The target was a PhnB-like domain-containing protein.

Target sequence: MTTKFNPYVVFWGNARQAMEFYQRVFGGTLTLTTYGELGRQHPDGADKIVHGVLDTDIGFTLMGADAPPEIAQTSSTNVALFVSGTDADTMHGYWKQLSDGGSVLDPLAKQDWGNEKGACKDGFGTSWLVEIVQPRS

Starting minibinder: LSEDLLRRVEVEAQGRTRPGVLYRSPGATVLAYFNDDGDIVAAIAEWDPDLPDFDPFRVVDFIRDWYRRQ

Structure prediction before any mutation:
Amino acid sequence: MTTKFNPYVVFWGNARQAMEFYQRVFGGTLTLTTYGELGRQHPDGADKIVHGVLDTDIGFTLMGADAPPEIAQTSSTNVALFVSGTDADTMHGYWKQLSDGGSVLDPLAKQDWGNEKGACKDGFGTSWLVEIVQPRS
Amino acid sequence: LSEDLLRRVEVEAQGRTRPGVLYRSPGATVLAYFNDDGDIVAAIAEWDPDLPDFDPFRVVDFIRDWYRRQ
Repeated sequence: MTTKFNPYVVFWGNARQAMEFYQRVFGGTLTLTTYGELGRQHPDGADKIVHGVLDTDIGFTLMGADAPPEIAQTSSTNVALFVSGTDADTMHGYWKQLSDGGSVLDPLAKQDWGNEKGACKDGFGTSWLVEIVQPRS
Repeated sequence: LSEDLLRRVEVEAQGRTRPGVLYRSPGATVLAYFNDDGDIVAAIAEWDPDLPDFDPFRVVDFIRDWYRRQ
């Protein structure tokens, strides 16, 4: 028996654009379902996303949707998505794409012996933590 | 940080089952995903903004160290 636990990020009208952006960053298979396809209503149009799934090429699944009309756009909880790897060129590429058009909370920089860490919010409002771990050699 | 708050889990992605570790405390949850080499690839962190000392990087380091001792 396998327990599933995947991030589910909520958007307020631009989930398609956000999920397509994450597909460009991480690769993988993107499946989007609109409110219209399920016969559901959304005040901003039937083309809004009721459910999106990105099975990334790097081994995690990212889900997202445009909030239903009953959900207020407020939050009192911090949520961050963390990505880690040893290939500096790849990880700097993720950092550049995620932080470009957003805001940097902590610049990607070495914080202890050998590892780099950074924190940003992308242009869609998702918070990211990026880590480059020194290869074991 | 307390090892009593850590649990091994299985995570599905791309039709594969991967090892994961879940950290859960009052006000914070972190789930880390491991590749076949035993390295963290990704994690999800959620925490109450009223937690003054919460640092998701410290929790991930704690998870990584714990996992390597298993």

Every structure and binding effect described here was predicted by computation, not measured.

## Design 1: V60A

We begin on the binder's helix, where Val60 rested against the target's Phe82. When V60A went in, predicted affinity held. Alanine still reached Phe82, perhaps explaining why the lost bulk mattered little. The starting design remained the current lead.

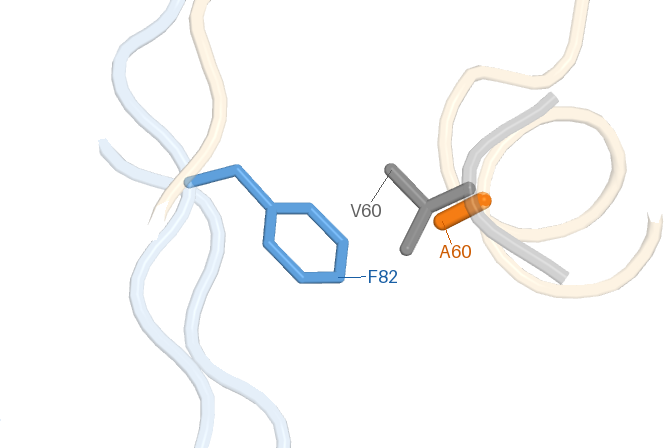
V60A beside target Phe82, with the old side chain gray, the new one orange and target residues blue. Dashes in these pictures mark polar contacts in a single prediction; the text goes by what most predictions agree on, which may be fewer bonds.

## Design 2: L31M

Leu31, on the binder's third strand, touched the target's Phe5. Carrying L31M, the binder formed a modelled interaction that roughly matched the current lead's. Methionine, similarly hydrophobic, kept that contact. The mutation was not retained.

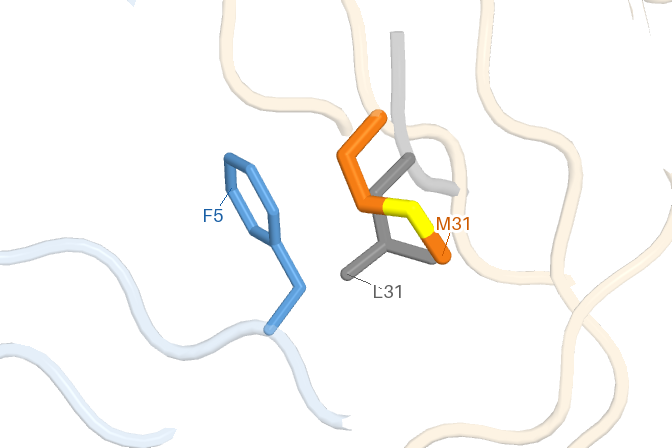
L31M beside target Phe5.

## Design 3: A42W and F57D

The binder's Ala42, on its fourth strand, touched target Phe60, while its helical Phe57 lay against target Phe82, Lys117 and Leu129. Predicted binding after A42W and F57D was far weaker, and no reliable pose emerged. Tryptophan may have crowded the interface, or aspartate may have brought charge into a greasy patch; neither mutation was tested alone.

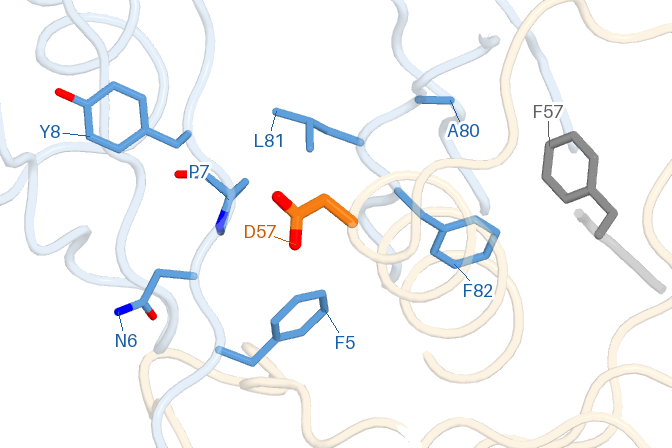
F57D laid onto the earlier design's pose, with target residues including Phe5, Pro7, Leu81 and Phe82.

## Design 4: R64Y

Arg64, on the binder's helix, formed a salt bridge with target Glu131. Where R64Y was made, computed affinity slipped. The binder could not be placed confidently, but tyrosine's lack of positive charge offered a plausible reason.

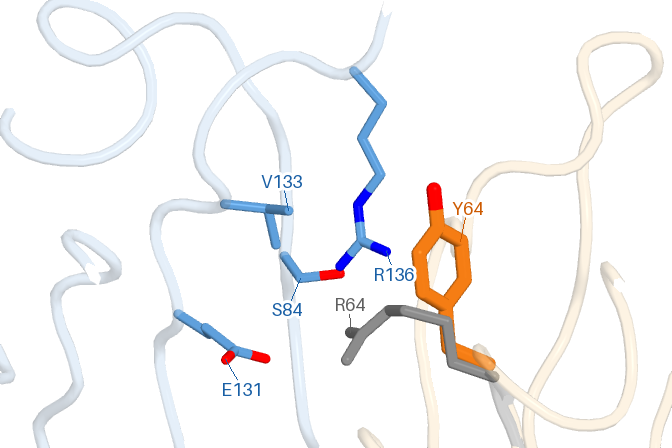
R64Y with target Ser84, Glu131, Val133 and Arg136.

## Design 5: R64V

R64V replaced the same partner of target Glu131. Once it was made, the modelled interaction was undermined, and the pose was again uncertain. A large and a small neutral residue had both fallen short, suggesting that arginine's charge and reach mattered.

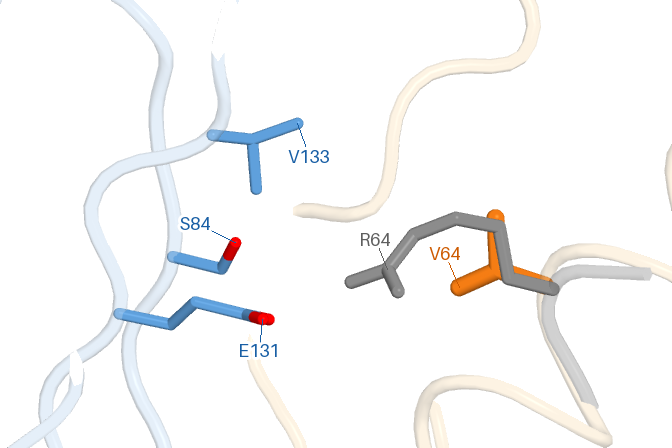
R64V with target Ser84, Glu131 and Val133.

## Design 6: V41F

Back on the binder's fourth strand, Val41 shared a backbone hydrogen bond with target Ser84. The V41F variant looked like a better binder in the prediction. Phenylalanine kept that bond and reached the target's loop at Gly59, where the absence of a side chain probably let the ring settle close. This became the current lead.

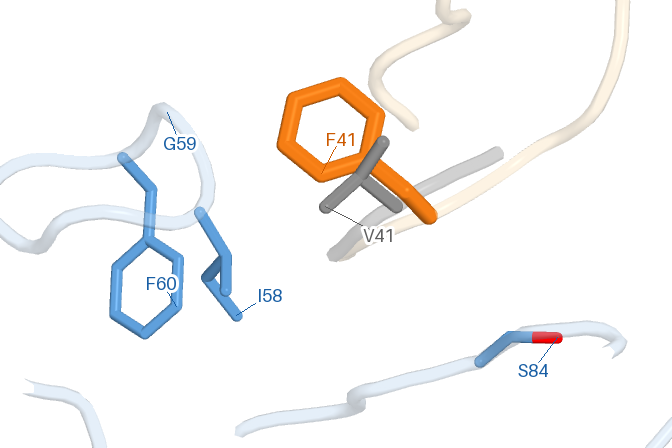
V41F with target Ile58, Gly59, Phe60 and Ser84.

## Design 7: E46F

Along that strand, the binder's Glu46 touched target Thr77 and Val79, hydrogen-bonding to the threonine. With E46F in place, predicted affinity fell. The ring met target Phe5 and Val79 but left Thr77, so added hydrophobic contact apparently could not replace the polar one.

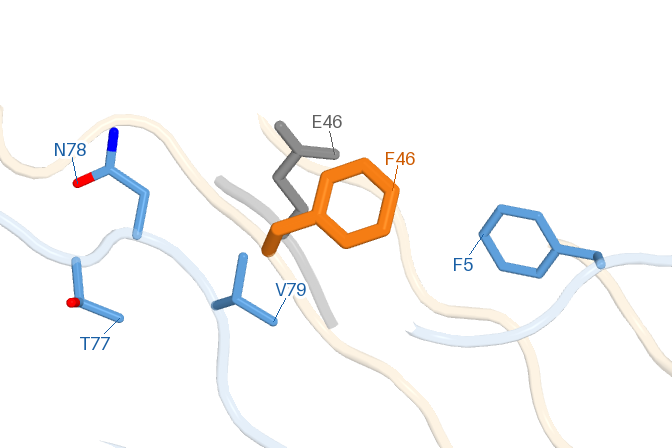
E46F with target Phe5, Thr77, Asn78 and Val79.

## Design 8: W47Q

Next door, the binder's Trp47 lay against target Asn78 and Ala80, pairing backbones with Asn78. Carrying W47Q, the binder was predicted to bind about as well as the current lead. Glutamine lost the packing but kept the backbone bond, possibly the more important part. Tryptophan stayed.

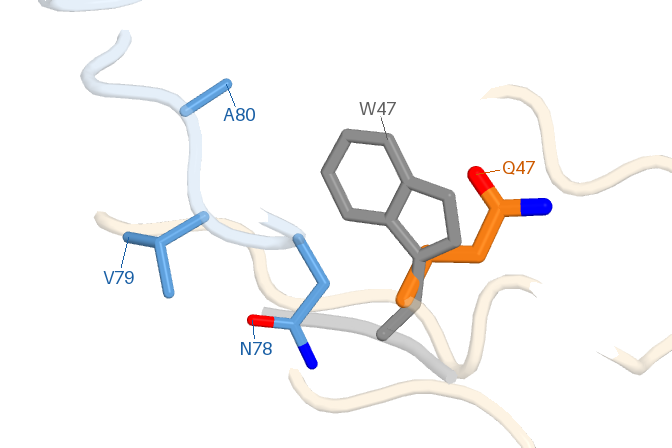
W47Q with target Asn78, Val79 and Ala80.

## Design 9: Q14N

In a binder loop, Gln14 touched target Asp55 and Gly59 and hydrogen-bonded to the backbones of Thr56 and Phe60. Computed binding after Q14N was stronger. Asparagine traded the Phe60 bond for one from its own backbone to target Thr61, keeping the rest. The shorter side chain may have seated the loop better. Q14N joined V41F in the current lead.

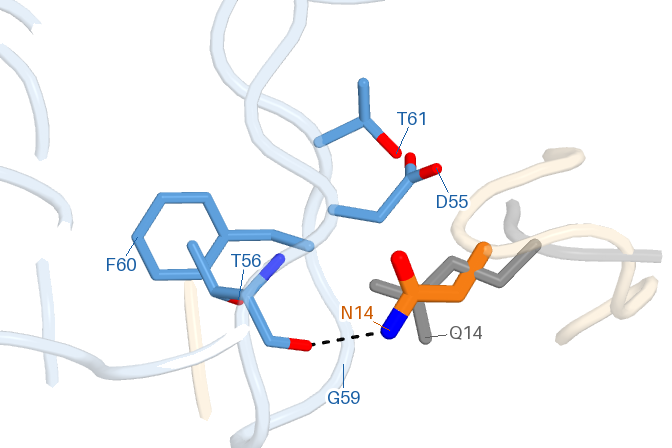
Q14N with target Asp55, Thr56, Gly59, Phe60 and Thr61.

## Design 10: F57Y

Recall that the binder's Phe57 leaned on target Phe82, Lys117 and Leu129. Once F57Y was made, the predicted interaction weakened. Tyrosine kept those neighbours and even hydrogen-bonded to the target backbone at Gly118 and Val130, while binder Asp37 and Asp39 lost hold of target Arg136. Burying a hydroxyl perhaps cost more than its bonds repaid.

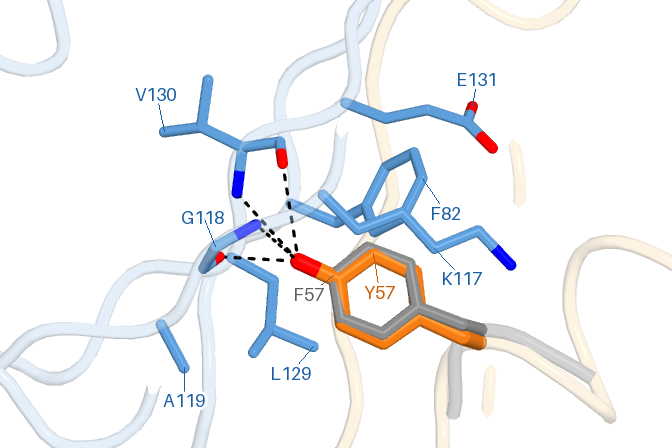
F57Y with target residues including Phe82, Lys117, Gly118, Leu129 and Val130.

## Design 11: E46L

In the current lead, Glu46 still touched target Thr77 and Val79. With E46L, modelled affinity dropped. Leucine kept only Val79. Both hydrophobic replacements had now lost Thr77, suggesting that this spot suited a long polar side chain.

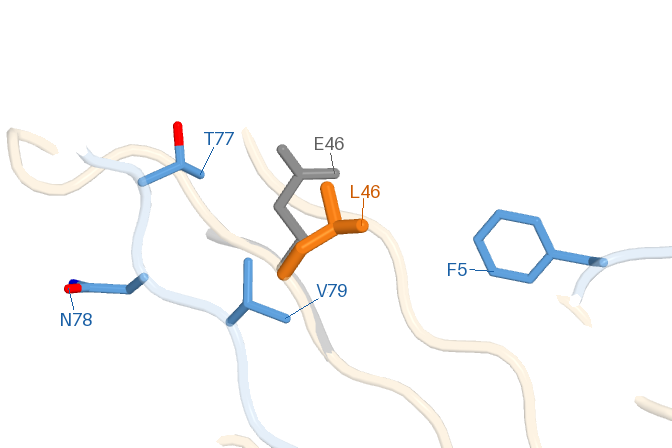
E46L with target Phe5, Thr77, Asn78 and Val79.

## Design 12: D61R

The binder's helical Asp61 formed a salt bridge with target Lys117 but sat near the like-charged Glu131. The D61R variant was predicted to be a worse binder than the current lead. Arginine touched target Trp113 without pairing with Glu131, so reversing the charge probably just sacrificed a useful bridge.

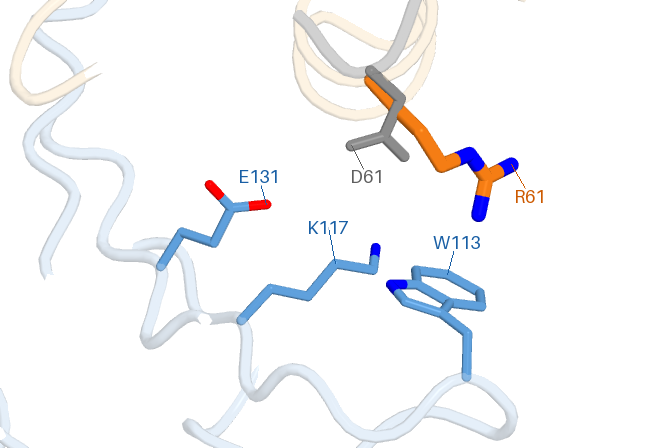
D61R with target Trp113, Lys117 and Glu131.

## Design 13: F57M

Again the binder's Phe57 changed, beside target Phe82, Lys117 and Leu129. When F57M went in, predicted affinity fell. Methionine touched the same residues, though binder Asp37 and Asp39 again let go of target Arg136. The patch seemed to prefer a flat, wholly nonpolar ring.

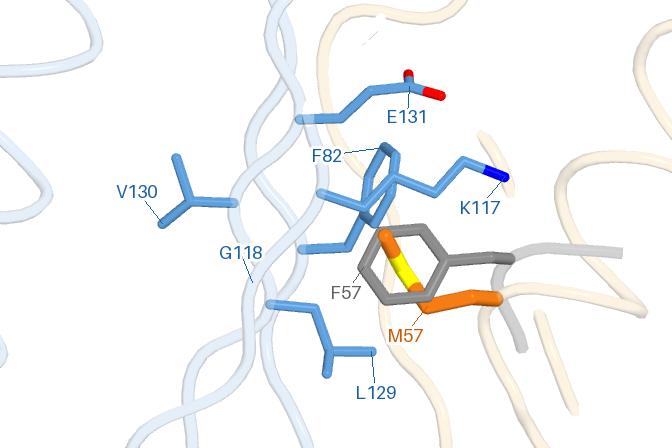
F57M with target residues including Phe82, Lys117 and Leu129.

## Design 14: F41V

The binder's Phe41 now covered target Ile58 and Gly59, its backbone bonded to Ser84. Carrying the reversion F41V, the binder formed a far weaker modelled interaction than the current lead. The backbone bond survived, but both loop contacts vanished, and binder Ala42 lost target Phe60. The ring likely anchored this end of the strand.

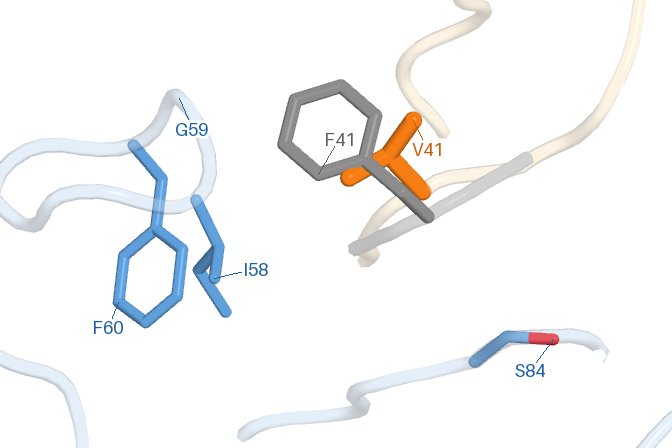
F41V with target Ile58, Gly59, Phe60 and Ser84.

## Design 15: R68E

Late in the binder's helix, Arg68 touched another positive residue, target Arg136. Predicted binding after R68E was about the same. Glutamate only grazed Arg136, probably too lightly for the opposite charge to help. The current lead stood.

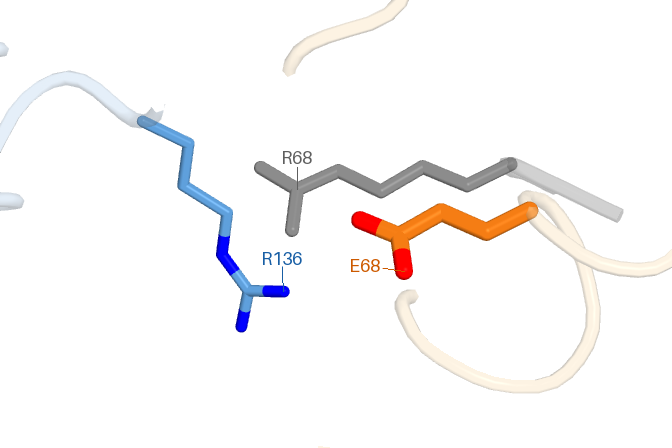
R68E beside target Arg136.

## Design 16: F41V and R68E

This design changed both binder Phe41, against target Ile58 and Gly59, and binder Arg68, beside target Arg136. Once F41V and R68E were made, the computed interaction was severely undermined. Valine kept only its backbone bond to target Ser84, and glutamate found no lasting partner. Given the single mutations, losing the ring was the likely cause.

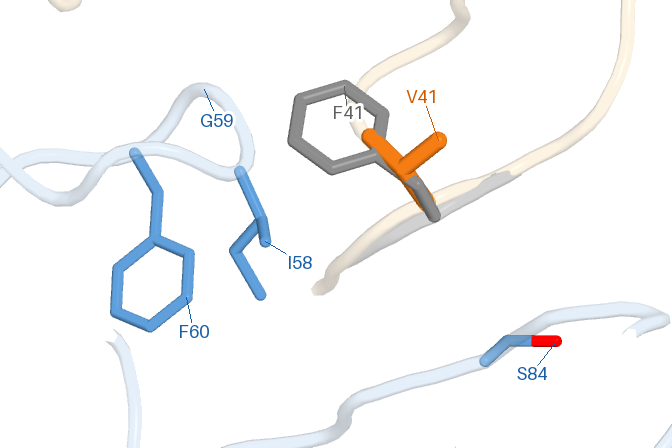
F41V in the double mutant, with target Ile58, Gly59, Phe60 and Ser84.

## Design 17: D39F and I40L

In the loop before the binder's fourth strand, Asp39 formed a salt bridge with target Arg136, and its neighbour Ile40 brushed target Phe82 and Ser84. Where D39F and I40L were made, predicted affinity climbed. Phenylalanine spread over target Ser84, Gly85, Thr86 and Val133, while leucine settled against Phe82. The added packing seemingly outweighed the lost bridge, though neither mutation could be credited alone. Both entered the current lead.

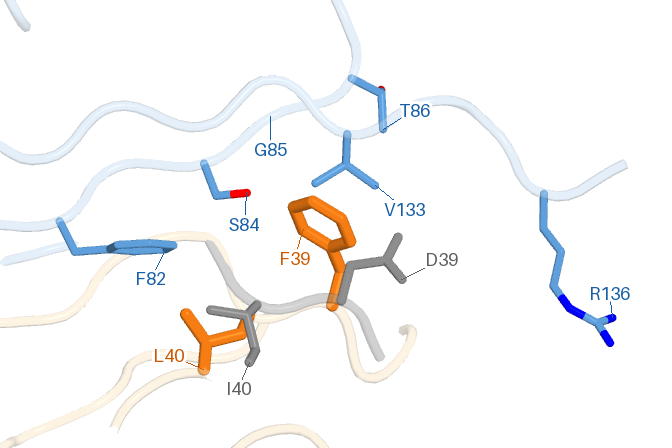
D39F and I40L with target Phe82, Ser84, Gly85, Thr86, Val133 and Arg136.

## Design 18: R68E

In this lead, Arg68 had no consistent contact with the target. The R68E variant looked like a far worse binder in the prediction. Glutamate formed a salt bridge with target Arg136, but the pose shifted, rearranging contacts along the binder's first and third strands. The bridge may have drawn the binder out of position, although the contacts did not explain so large a loss from a previously neutral mutation.

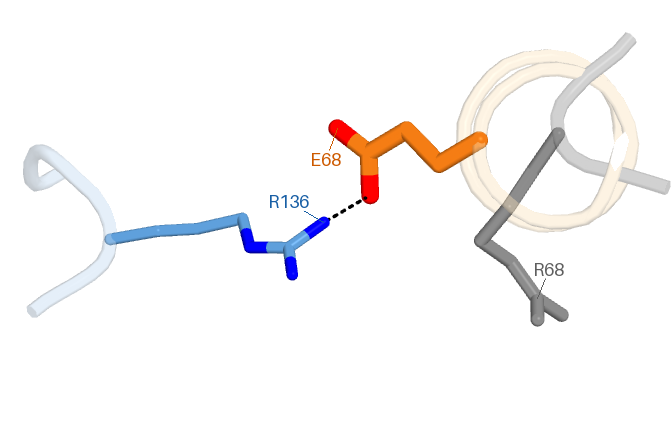
R68E with target Arg136.

## What the predictions favored

Design 17 was the best overall, carrying Q14N, D39F, I40L and V41F. It was predicted to bind far better than the start, with a confidently modelled interface.

Final sequence: LSEDLLRRVEVEANGRTRPGVLYRSPGATVLAYFNDDGFLFAAIAEWDPDLPDFDPFRVVDFIRDWYRRQ

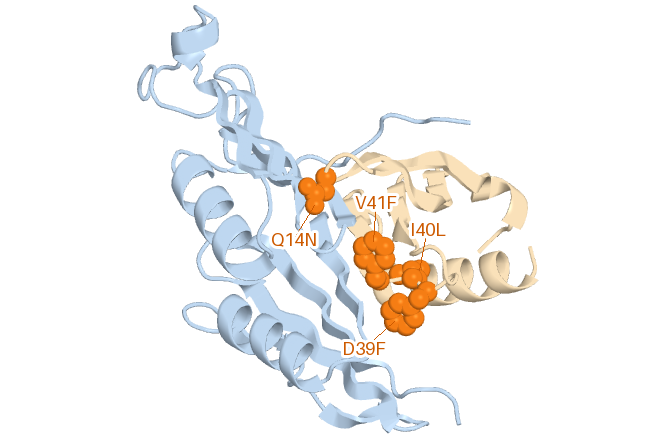
The final complex, with the target pale blue, the binder pale orange and side chains differing from the start as orange spheres.

So what did this target want? The predictions favored a binder strand, residues 41 to 47, pairing backbones with target Asn78 to Ser84. Around it, they favored hydrophobic cover: binder Phe41 against target Gly59, binder Phe57 over target Phe82 and Leu129, and binder Phe39 and Leu40 as a pair. Polar positions had preferences too: the shorter amide at binder position 14, glutamate at 46 beside target Thr77, aspartate at 61, and arginine at 64 facing target Glu131.

Binder positions 31, 47 and 60 tolerated the one mutation tried at each. The predictions argued against shrinking the binder's Phe41, replacing its Phe57, making 46 hydrophobic, reversing the charge at 61 or removing it at 64. Glutamate at 68 was neutral in one setting and costly in another, so a new salt bridge was no guarantee of better predicted binding.